# A nanobody interface on the helix and strand of a DUF5615 protein

## The starting design

The starting design was a nanobody (VHH) that sat across a helix and a neighbouring strand of its target, a bacterial DUF5615 domain-containing protein. All structures and outcomes described here were computed predictions, plausible but unverified by measurement.

Target sequence: MSFLRRSWKKLRIVVDENVDYRIMKYLRNEGFNIISVLEDYRSISDQAVLSLAKEKGALILTEDKDFGGWVFSYKEKNIGIIFLRYKPNEIKEISHTLLRLLQKYGSALTKKFTVIRANKIRIRELL

Starting nanobody sequence: QVQLVESGGALVQPGGSLRLSCAASGFSSEMSDMRWYRQAPGKEREWVATISDDSSFKAYEDSVKGRFTISRDDARNTVYLQMNSLKPEDTAVYYCAKLVQLGPELDFQFSWGQGTQVTVSS

A model of the two together, with the target as the first chain:
Amino acid sequence: MSFLRRSWKKLRIVVDENVDYRIMKYLRNEGFNIISVLEDYRSISDQAVLSLAKEKGALILTEDKDFGGWVFSYKEKNIGIIFLRYKPNEIKEISHTLLRLLQKYGSALTKKFTVIRANKIRIRELL
Amino acid sequence: QVQLVESGGALVQPGGSLRLSCAASGFSSEMSDMRWYRQAPGKEREWVATISDDSSFKAYEDSVKGRFTISRDDARNTVYLQMNSLKPEDTAVYYCAKLVQLGPELDFQFSWGQGTQVTVSS
């Protein structure tokens, strides 16, 4: 066993309000430390979500394609962001892909710009 | 480069059983969960089941839960799908897939097998 099984338990994830609630609940039920914008902060701006994630040292999970433009505009380099791109009938599939990525590579996604689709993952450095 | 080869597809009667195999060869990334998909004529390819690289995580699409079992034999680099209580609705081409790392970067994309036909009919 060359990989620490529980290292992902310390990972914090801010889940933007546009993420399907079923995905957020799935991650929480699997034991991730979830900060839900929908439940706790509701109707805050993308800038406020970024500030929250920065304060908590958390990854951001979002479905908003425009969030990437906000990160580039702020030149933020110390926040990892995960964008989900999926069809409504892919919620279980994308949830499993996301779970496994986070369990195996979650700490490597800090400071990264990650796009997750049902059948593809692209990870880029933040500029 | 990962190559995936499915086998075991056949014509079976409703209520019957079938075991599919997916043999993997070539380079394997640390993201080595194996998945089964199926595609019926005129429909989109749909996820069926997933098994993690250490078999500690298994998941199934609701319509096959309790009837299908995914397993792996690491000595043979092979993943299996045991399909019991087969129904006409299970008729499809079955594919195995895994996310493979593209180059030295941490990008992943599915590598697919060629598929194996399962037909459930009287």
């Amino acid at each position: 066993m060359s990989f620490l099984r529980r290292s992902w338990k310390k990972l914090r994830i801010v889940v933007d309000e546009n993420v399907d609630y079923r995905i957020m609940k799935y991650l929480r039920n699997e034991g991730f430390n979830i900060i839900s914008v929908l439940e706790d902060y509701r109707s805050i701006s993308d800038q406020a979500v970024l500030s929250l994630a920065k304060e908590k040292g958390a990854l951001i999970l979002t479905e908003d394609k425009d969030f990437g433009g906000w990160v580039f505009s702020y030149k933020e380099k110390n926040i990892g962001i995960i964008f989900l791109r999926y069809k409504p009938n892919e919620i279980k599939e994308i949830s499993h892909t996301l779970l496994r990525l986070l369990q195996k590579y979650g700490s490597a996604l800090t400071k990264k710009f990650t796009v997750i689709r049902a059948n593809k993952i692209r990870i880029r450095e933040l500029l | 480069q990962v190559q995936l080869v499915e086998s075991g597809g056949a014509l079976v009667q409703p209520g019957g059983s079938l075991r599919l195999s997916c043999a993997a060869s070539g380079f394997s990334s640390e993201m080595s969960d194996m998945r089964w998909y199926r595609q019926a004529p005129g429909k989109e390819r749909e996820w069926v089941a997933t098994i993690s690289d250490d078999s500690s995580f298994k998941a199934y699409e609701d319509s096959v839960k309790g009837r299908f079992t995914i397993s792996r034999d690491d000595a043979r680099n092979t993943v299996y799908l045991q399909m019991n209580s087969l129904k006409p609705e299970d008729t499809a081409v079955y594919y195995c897939a895994k996310l493979v790392q593209l180059g030295p970067e941490l990008d992943f994309q599915f590598s697919w097998g060629q598929g194996t036909q399962v037909t459930v009919s009287s």

Residues were numbered sequentially along each chain, without an antibody numbering scheme. Early in the target helix, the binder's framework residues Tyr37, Trp47 and Asp62 covered a patch formed by Lys92, Glu93 and His96. Further along, CDR1 and CDR2 met the stretch from Thr97 to Tyr105, where binder Asp33 formed a salt bridge with target Arg100, and binder Asp53 with both Arg100 and Lys104. CDR3 ran beside the target's loop and strand from Asn119 to Arg124, pairing backbone to backbone.

Each round applied one or more replacements to the best design so far, termed the baseline, and was judged against it.

## The CDR3 strand pairing and the loops over the helix

Round 1 made the replacement F108T in CDR3. Binder Phe108 had rested against target Tyr105 and Ile121, with its backbone hydrogen-bonded to that of Ile121. According to the prediction, F108T probably left the nanobody binding less tightly, and it was discarded. The variant could not be placed reliably on the target, so its contacts were unknown. Threonine suits a strand, but it is small and partly polar, and presumably could not cover the hydrophobic surface that the ring had buried.

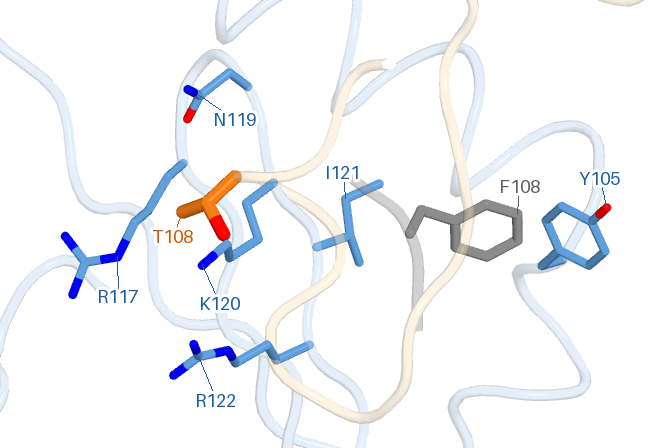
F108T overlaid on the baseline pose, with the old side chain in gray, the new one in orange and target residues, including Tyr105 and Ile121, in blue. Here and below, any dashes link polar atoms that lie close in one sampled model; the text goes by what most predictions agree on, which may be fewer bonds.

In round 2, S52D altered a CDR2 serine that only grazed target Arg100. In the computational screen, S52D was predicted to weaken binding, and the serine stayed. No dependable binding arrangement emerged. An acid near an arginine might look attractive, but binder Asp33 and Asp53 already engaged Arg100, and another carboxylate may have crowded and repelled them.

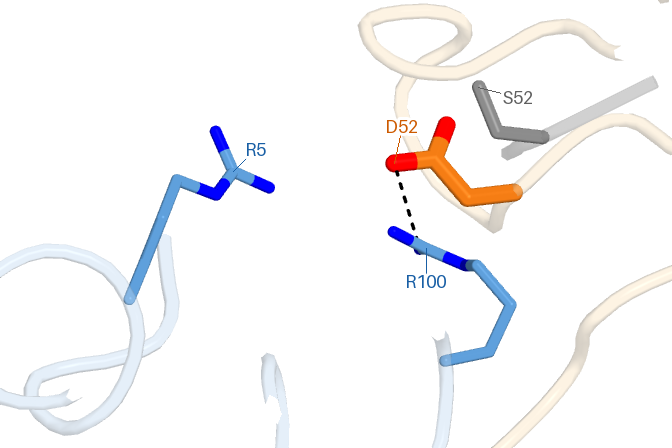
S52D shown with target Arg5 and Arg100.

Round 3 introduced F108G, at the binder position whose ring lay on target Tyr105 and Ile121. With F108G, the modelled complex seemed more loosely bound, and the baseline was unchanged. The variant's position on the target was uncertain. Glycine offers no side chain to bury and makes the backbone more flexible, either of which could have unsettled the strand pairing.

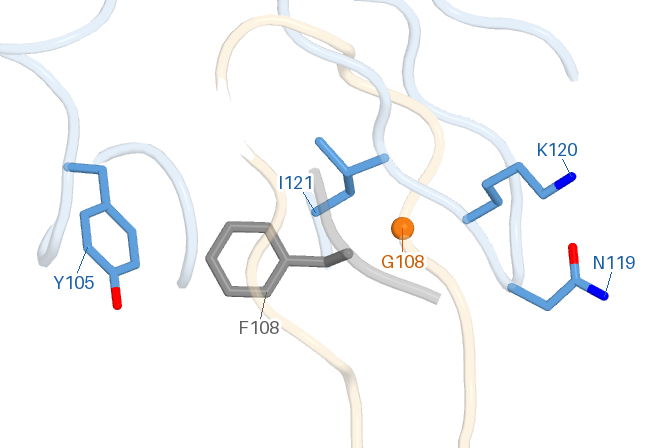
F108G overlaid on the baseline pose, beside target Tyr105, Asn119, Lys120 and Ile121.

Round 4 moved to CDR1 with E30W. Binder Glu30 had been linked to target Lys104 by a backbone hydrogen bond. The predicted effect of E30W on binding was about neutral, and it was not adopted. Trp30 leaned on target Tyr105 in place of that bond, and binder Leu106 gained a backbone hydrogen bond with target Ile123. However, binder Met31 and Phe108 both lost their packing against Tyr105, so gains and losses may have cancelled.

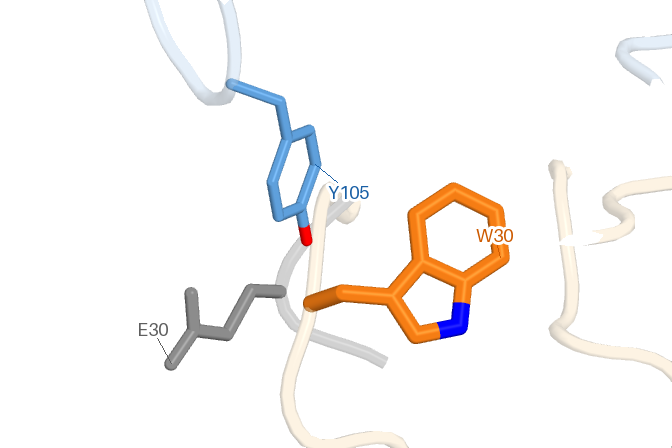
E30W shown with target Tyr105.

Round 5 tested L99Q in CDR3, where binder Leu99 lightly brushed target Thr97, Asn119, Lys120 and Ile121. Once L99Q was made, the computed interaction was undermined, and leucine was retained. The model gave no trustworthy placement for the variant. Despite its faint contacts, the leucine lay where the target helix and strand approach each other, and a polar amide in that space may have lacked hydrogen-bonding partners.

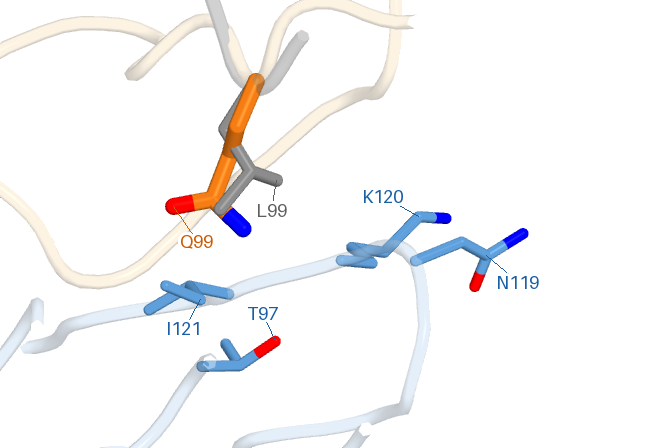
L99Q overlaid on the baseline pose, among target Thr97, Asn119, Lys120 and Ile121.

In round 6, F108N put a small amide in place of the ring that contacted target Tyr105 and Ile121. The nanobody was expected to bind less tightly as a result, and the replacement was dropped. Its contacts could not be assigned. Asparagine, threonine and glycine all retain the backbone groups needed to pair with Ile121, which suggested that the pairing depended on a suitable hydrophobic side chain as well.

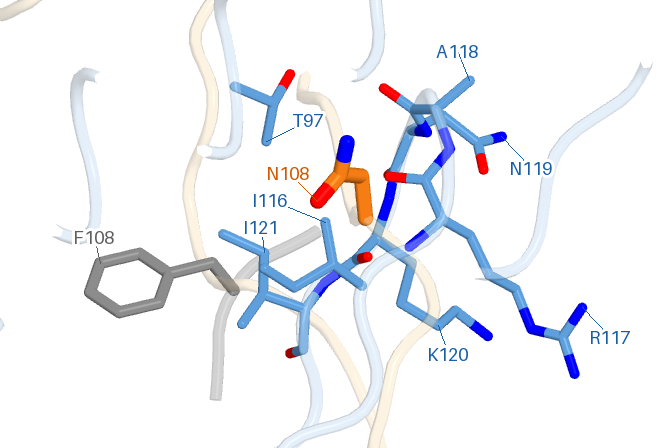
F108N overlaid on the baseline pose, with target Thr97 and the segment from Ile116 to Ile121.

## Around target Arg100 and Thr97

Round 7 applied S52K to the binder serine at the fringe of target Arg100. The screen predicted weaker binding for S52K, leaving the baseline as it was. The model did not settle on a convincing complex. Lysine could have been repelled by the arginine, but since aspartate had also fared poorly, a simpler inference was that the site had little room for a larger, charged residue of either sign.

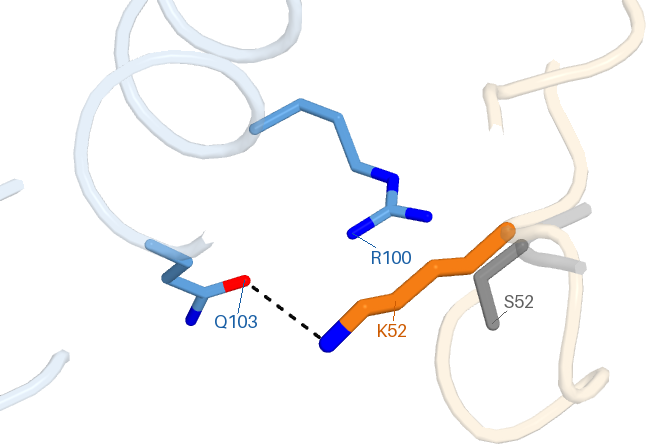
S52K shown with target Arg100 and Gln103.

Round 8 made D33W in CDR1, where Asp33 had both lain against target Arg100 and formed a salt bridge with it. With D33W, the predicted complex appeared looser, and the variant was set aside. No reliable geometry was obtained. Tryptophan can stack on arginine, but here that possibility apparently did not make up for the lost charge and added bulk.

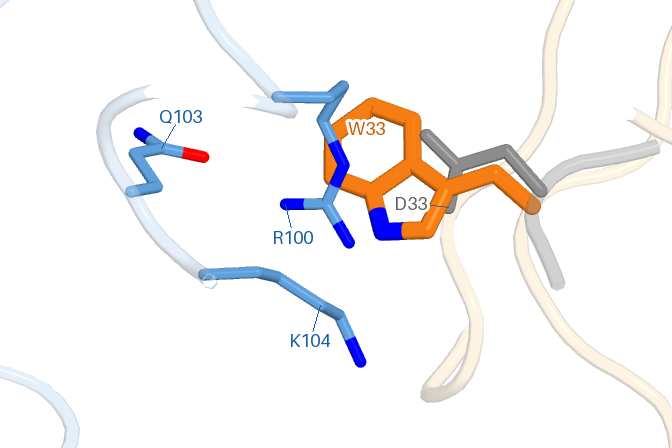
D33W overlaid on the baseline pose, near target Arg100, Gln103 and Lys104.

Round 9 combined D33E+F108W+Q109Y. In the baseline, binder Asp33 paired with target Arg100, Phe108 covered target Tyr105 and Ile121, and Gln109 made only glancing contact with target Asn119 and Lys120. The computed effect on binding was detrimental, and none of the replacements was kept. The binding mode was unresolved. Each side chain grew, so crowding was plausible even with the acid and aromatic character conserved, but no single replacement could be blamed.

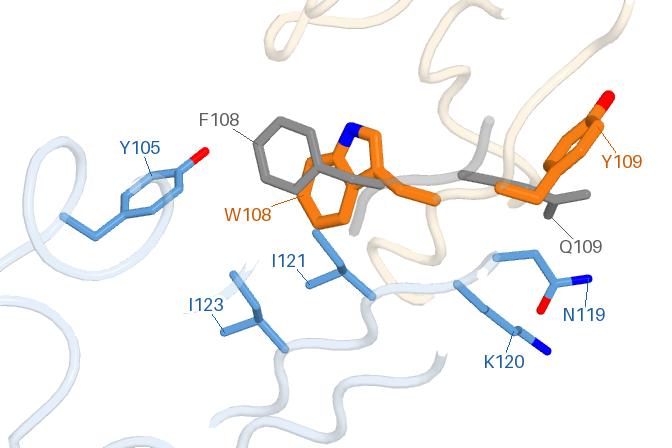
F108W and Q109Y shown with target Tyr105, Asn119, Lys120, Ile121 and Ile123.

Round 10 combined D33Y+A59S+Q109D. Besides the aspartate paired with target Arg100, this changed CDR2 Ala59, which just reached target His96, and CDR3 Gln109, at the edge of target Asn119 and Lys120. Once these replacements were made, the modelled interaction was weakened, and the baseline stood. The placement was too uncertain for contacts to explain the result, although removal of the acid at position 33 was one candidate.

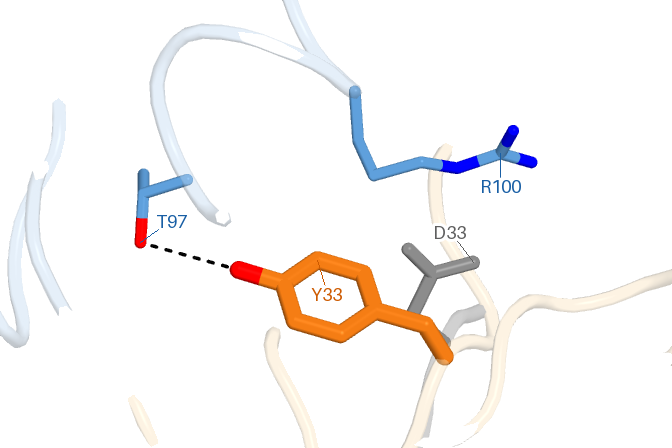
D33Y shown with target Thr97 and Arg100.

Round 11 tested D33Y alone, again changing the salt-bridge partner of target Arg100. In the model, D33Y probably left the nanobody holding the target less tightly, and it was rejected. Although no clear pose resulted, this showed that the tyrosine was unfavorable by itself. Every variant at binder position 33 was consistent with a preference for a short, acidic side chain.

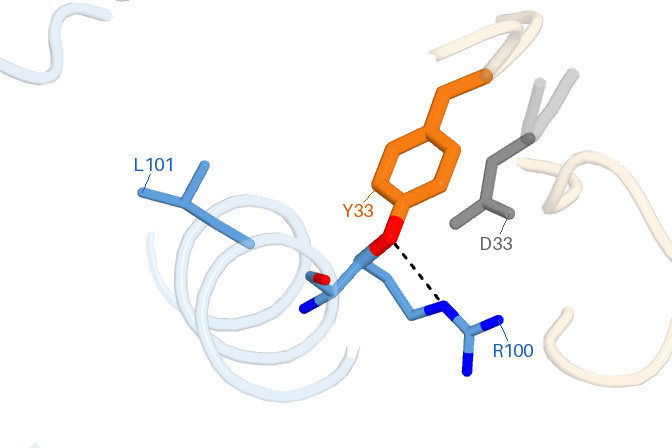
D33Y shown with target Arg100 and Leu101.

Round 12 made R35Q in CDR1, where Arg35 had hydrogen-bonded to target Thr97. In the screen, R35Q was predicted to leave binding essentially unchanged, so arginine remained in the baseline. Gln35 made no persistent contact with the target. The original hydrogen bond therefore seemed to contribute little, perhaps because water could satisfy the same groups.

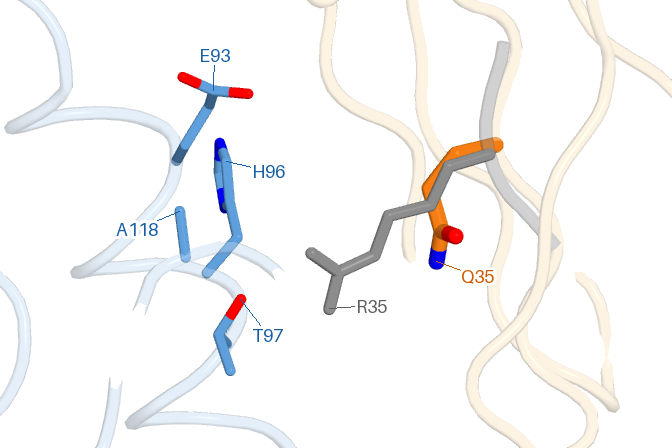
R35Q shown with target Glu93, His96, Thr97 and Ala118.

## The target strand and the far end of the helix

Round 13 combined E30D+K58T+F110W. Binder Glu30 had a backbone hydrogen bond to target Lys104, and CDR2 Lys58 had no lasting target contact. CDR3 Phe110 lay against target Asn119 and paired with its backbone. With these replacements, the modelled complex seemed far more tightly bound, and the variant became the baseline.

Asp30 kept the bond to Lys104 and also touched target Met1, Thr58 still made no steady contact, and Trp110 preserved the interactions with Asn119. Elsewhere, binder Arg35 gained a salt bridge with target Glu93, and binder Ser52 settled against target Arg100. The larger ring may have covered the target loop better, or the nanobody may have seated more closely on the helix, but the contributions could not be separated.

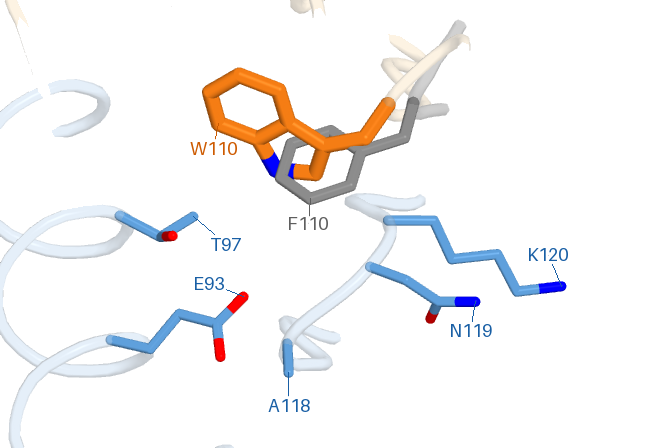
F110W shown with target Glu93, Thr97, Ala118, Asn119 and Lys120.

Round 14 applied D30E+L106I+D107L to this new baseline. Binder Asp30 had contacted target Met1 and Lys104, and Leu106 had rested on target Tyr105 and Ile123. Binder Asp107 had lain against target Arg122 while hydrogen-bonding to the Ile123 backbone. The predicted effect on binding was strongly detrimental, and the set was discarded.

Glu30 kept the Lys104 bond but lost Met1. Ile106 packed and paired with Ile123 but no longer reached Tyr105, while Leu107 lay against target Lys120 and Arg122 without the former hydrogen bond. Exchanging an acid for a hydrocarbon beside such a basic strand was a plausible cost, though the other replacements may have shared in it.

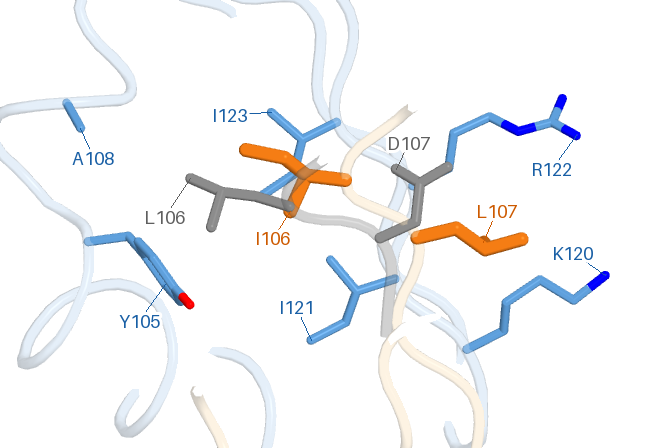
L106I and D107L shown with target Tyr105 and the strand from Lys120 to Ile123.

Round 15 made D107E alone, lengthening the binder aspartate that met target Arg122 and the Ile123 backbone. Once D107E was made, the computed interaction was strengthened, and the replacement was carried forward. Glu107 gave up the hydrogen bond but lay along target Lys120 and formed salt bridges with Lys120, Arg122 and Arg124. The extra methylene probably brought the carboxylate within reach of this basic cluster, outweighing the accompanying loss of packing between binder Phe108 and target Tyr105.

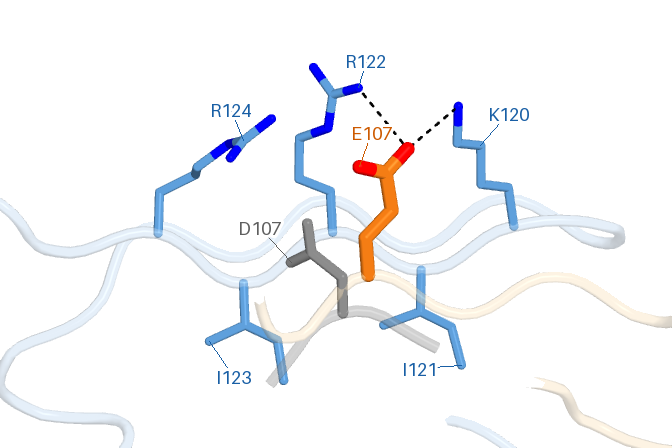
D107E shown with the target strand from Lys120 to Arg124.

Round 16 introduced M31F in CDR1, where the baseline methionine touched target Leu101 and Lys104. M31F probably left the nanobody binding more tightly, according to the prediction, and it joined the baseline. Phe31 kept those contacts and also reached target Arg100, Tyr105 and Ile121. The broad, rigid ring appeared to fill the space between helix and strand more completely than the flexible methionine had.

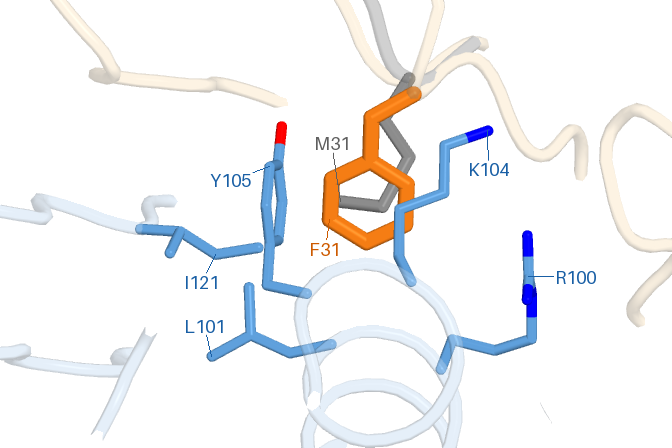
M31F shown with target Arg100, Leu101, Lys104, Tyr105 and Ile121.

Round 17 made D53P in CDR2, where Asp53 had formed salt bridges with target Arg100 and Lys104. In the screen, D53P was predicted to weaken binding greatly, and it was not kept. Pro53 only skimmed Arg100. Binder Asp30 traded its hydrogen bond to Lys104 for packing, Phe31 lost contact with target Ile121, and framework Glu44 lost a hydrogen bond to target Asn89. The missing charge was the likeliest cause, and proline's constrained backbone may also have shifted how the nanobody sat.

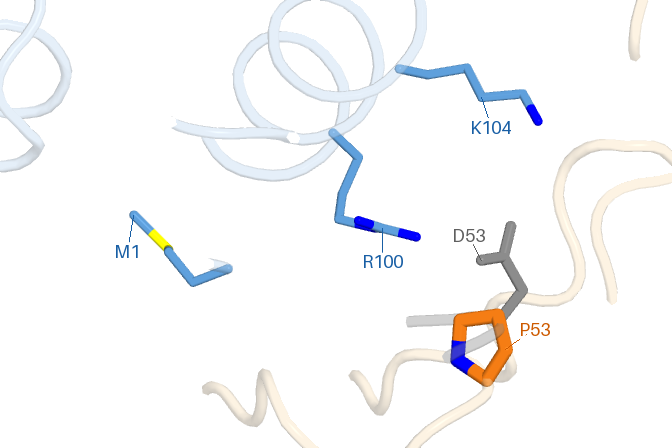
D53P shown with target Met1, Arg100 and Lys104.

## The interface as a whole

The best design was the one from round 16. It carried E30D+M31F+K58T+D107E+F110W and was predicted to bind far better than the starting nanobody, with a confidently modelled interface.

Final nanobody sequence: QVQLVESGGALVQPGGSLRLSCAASGFSSDFSDMRWYRQAPGKEREWVATISDDSSFTAYEDSVKGRFTISRDDARNTVYLQMNSLKPEDTAVYYCAKLVQLGPELEFQWSWGQGTQVTVSS

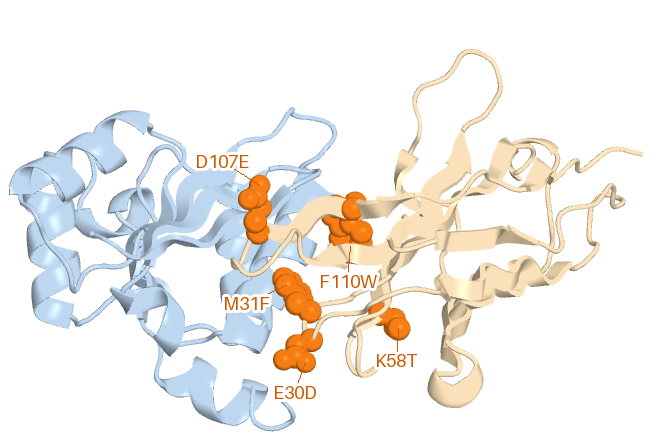
The whole final complex, with the target in pale blue, the binder in pale orange and side chains that differ from the start as orange spheres.

The predictions favored a binder that met both basic patches of this target with acids of suitable length. On the helix, this meant binder Asp33 against target Arg100 and Asp53 against Arg100 and Lys104. On the strand, the longer glutamate was preferred at binder position 107. In the final complex it paired with target Lys120 and Arg124, the latter also engaged by binder Glu105.

Between these patches, the predictions favored phenylalanine at binder positions 31 and 108, both against target Tyr105 and Ile121, with binder Leu99 alongside. The CDR3 backbone at positions 106, 108 and 110 paired with target Ile123, Ile121 and Asn119, respectively. Binder Asp30, Thr58 and Trp110 were supported only as a group, and the framework contacts of Tyr37, Trp47 and Asp62 persisted without being tested. Binder positions 30 and 35 each tolerated a quite different side chain.

The changes that the predictions disfavored were small or polar residues at binder position 108, a polar amide at 99, either charge in place of Ser52, aromatic rings in place of Asp33, and proline in place of Asp53.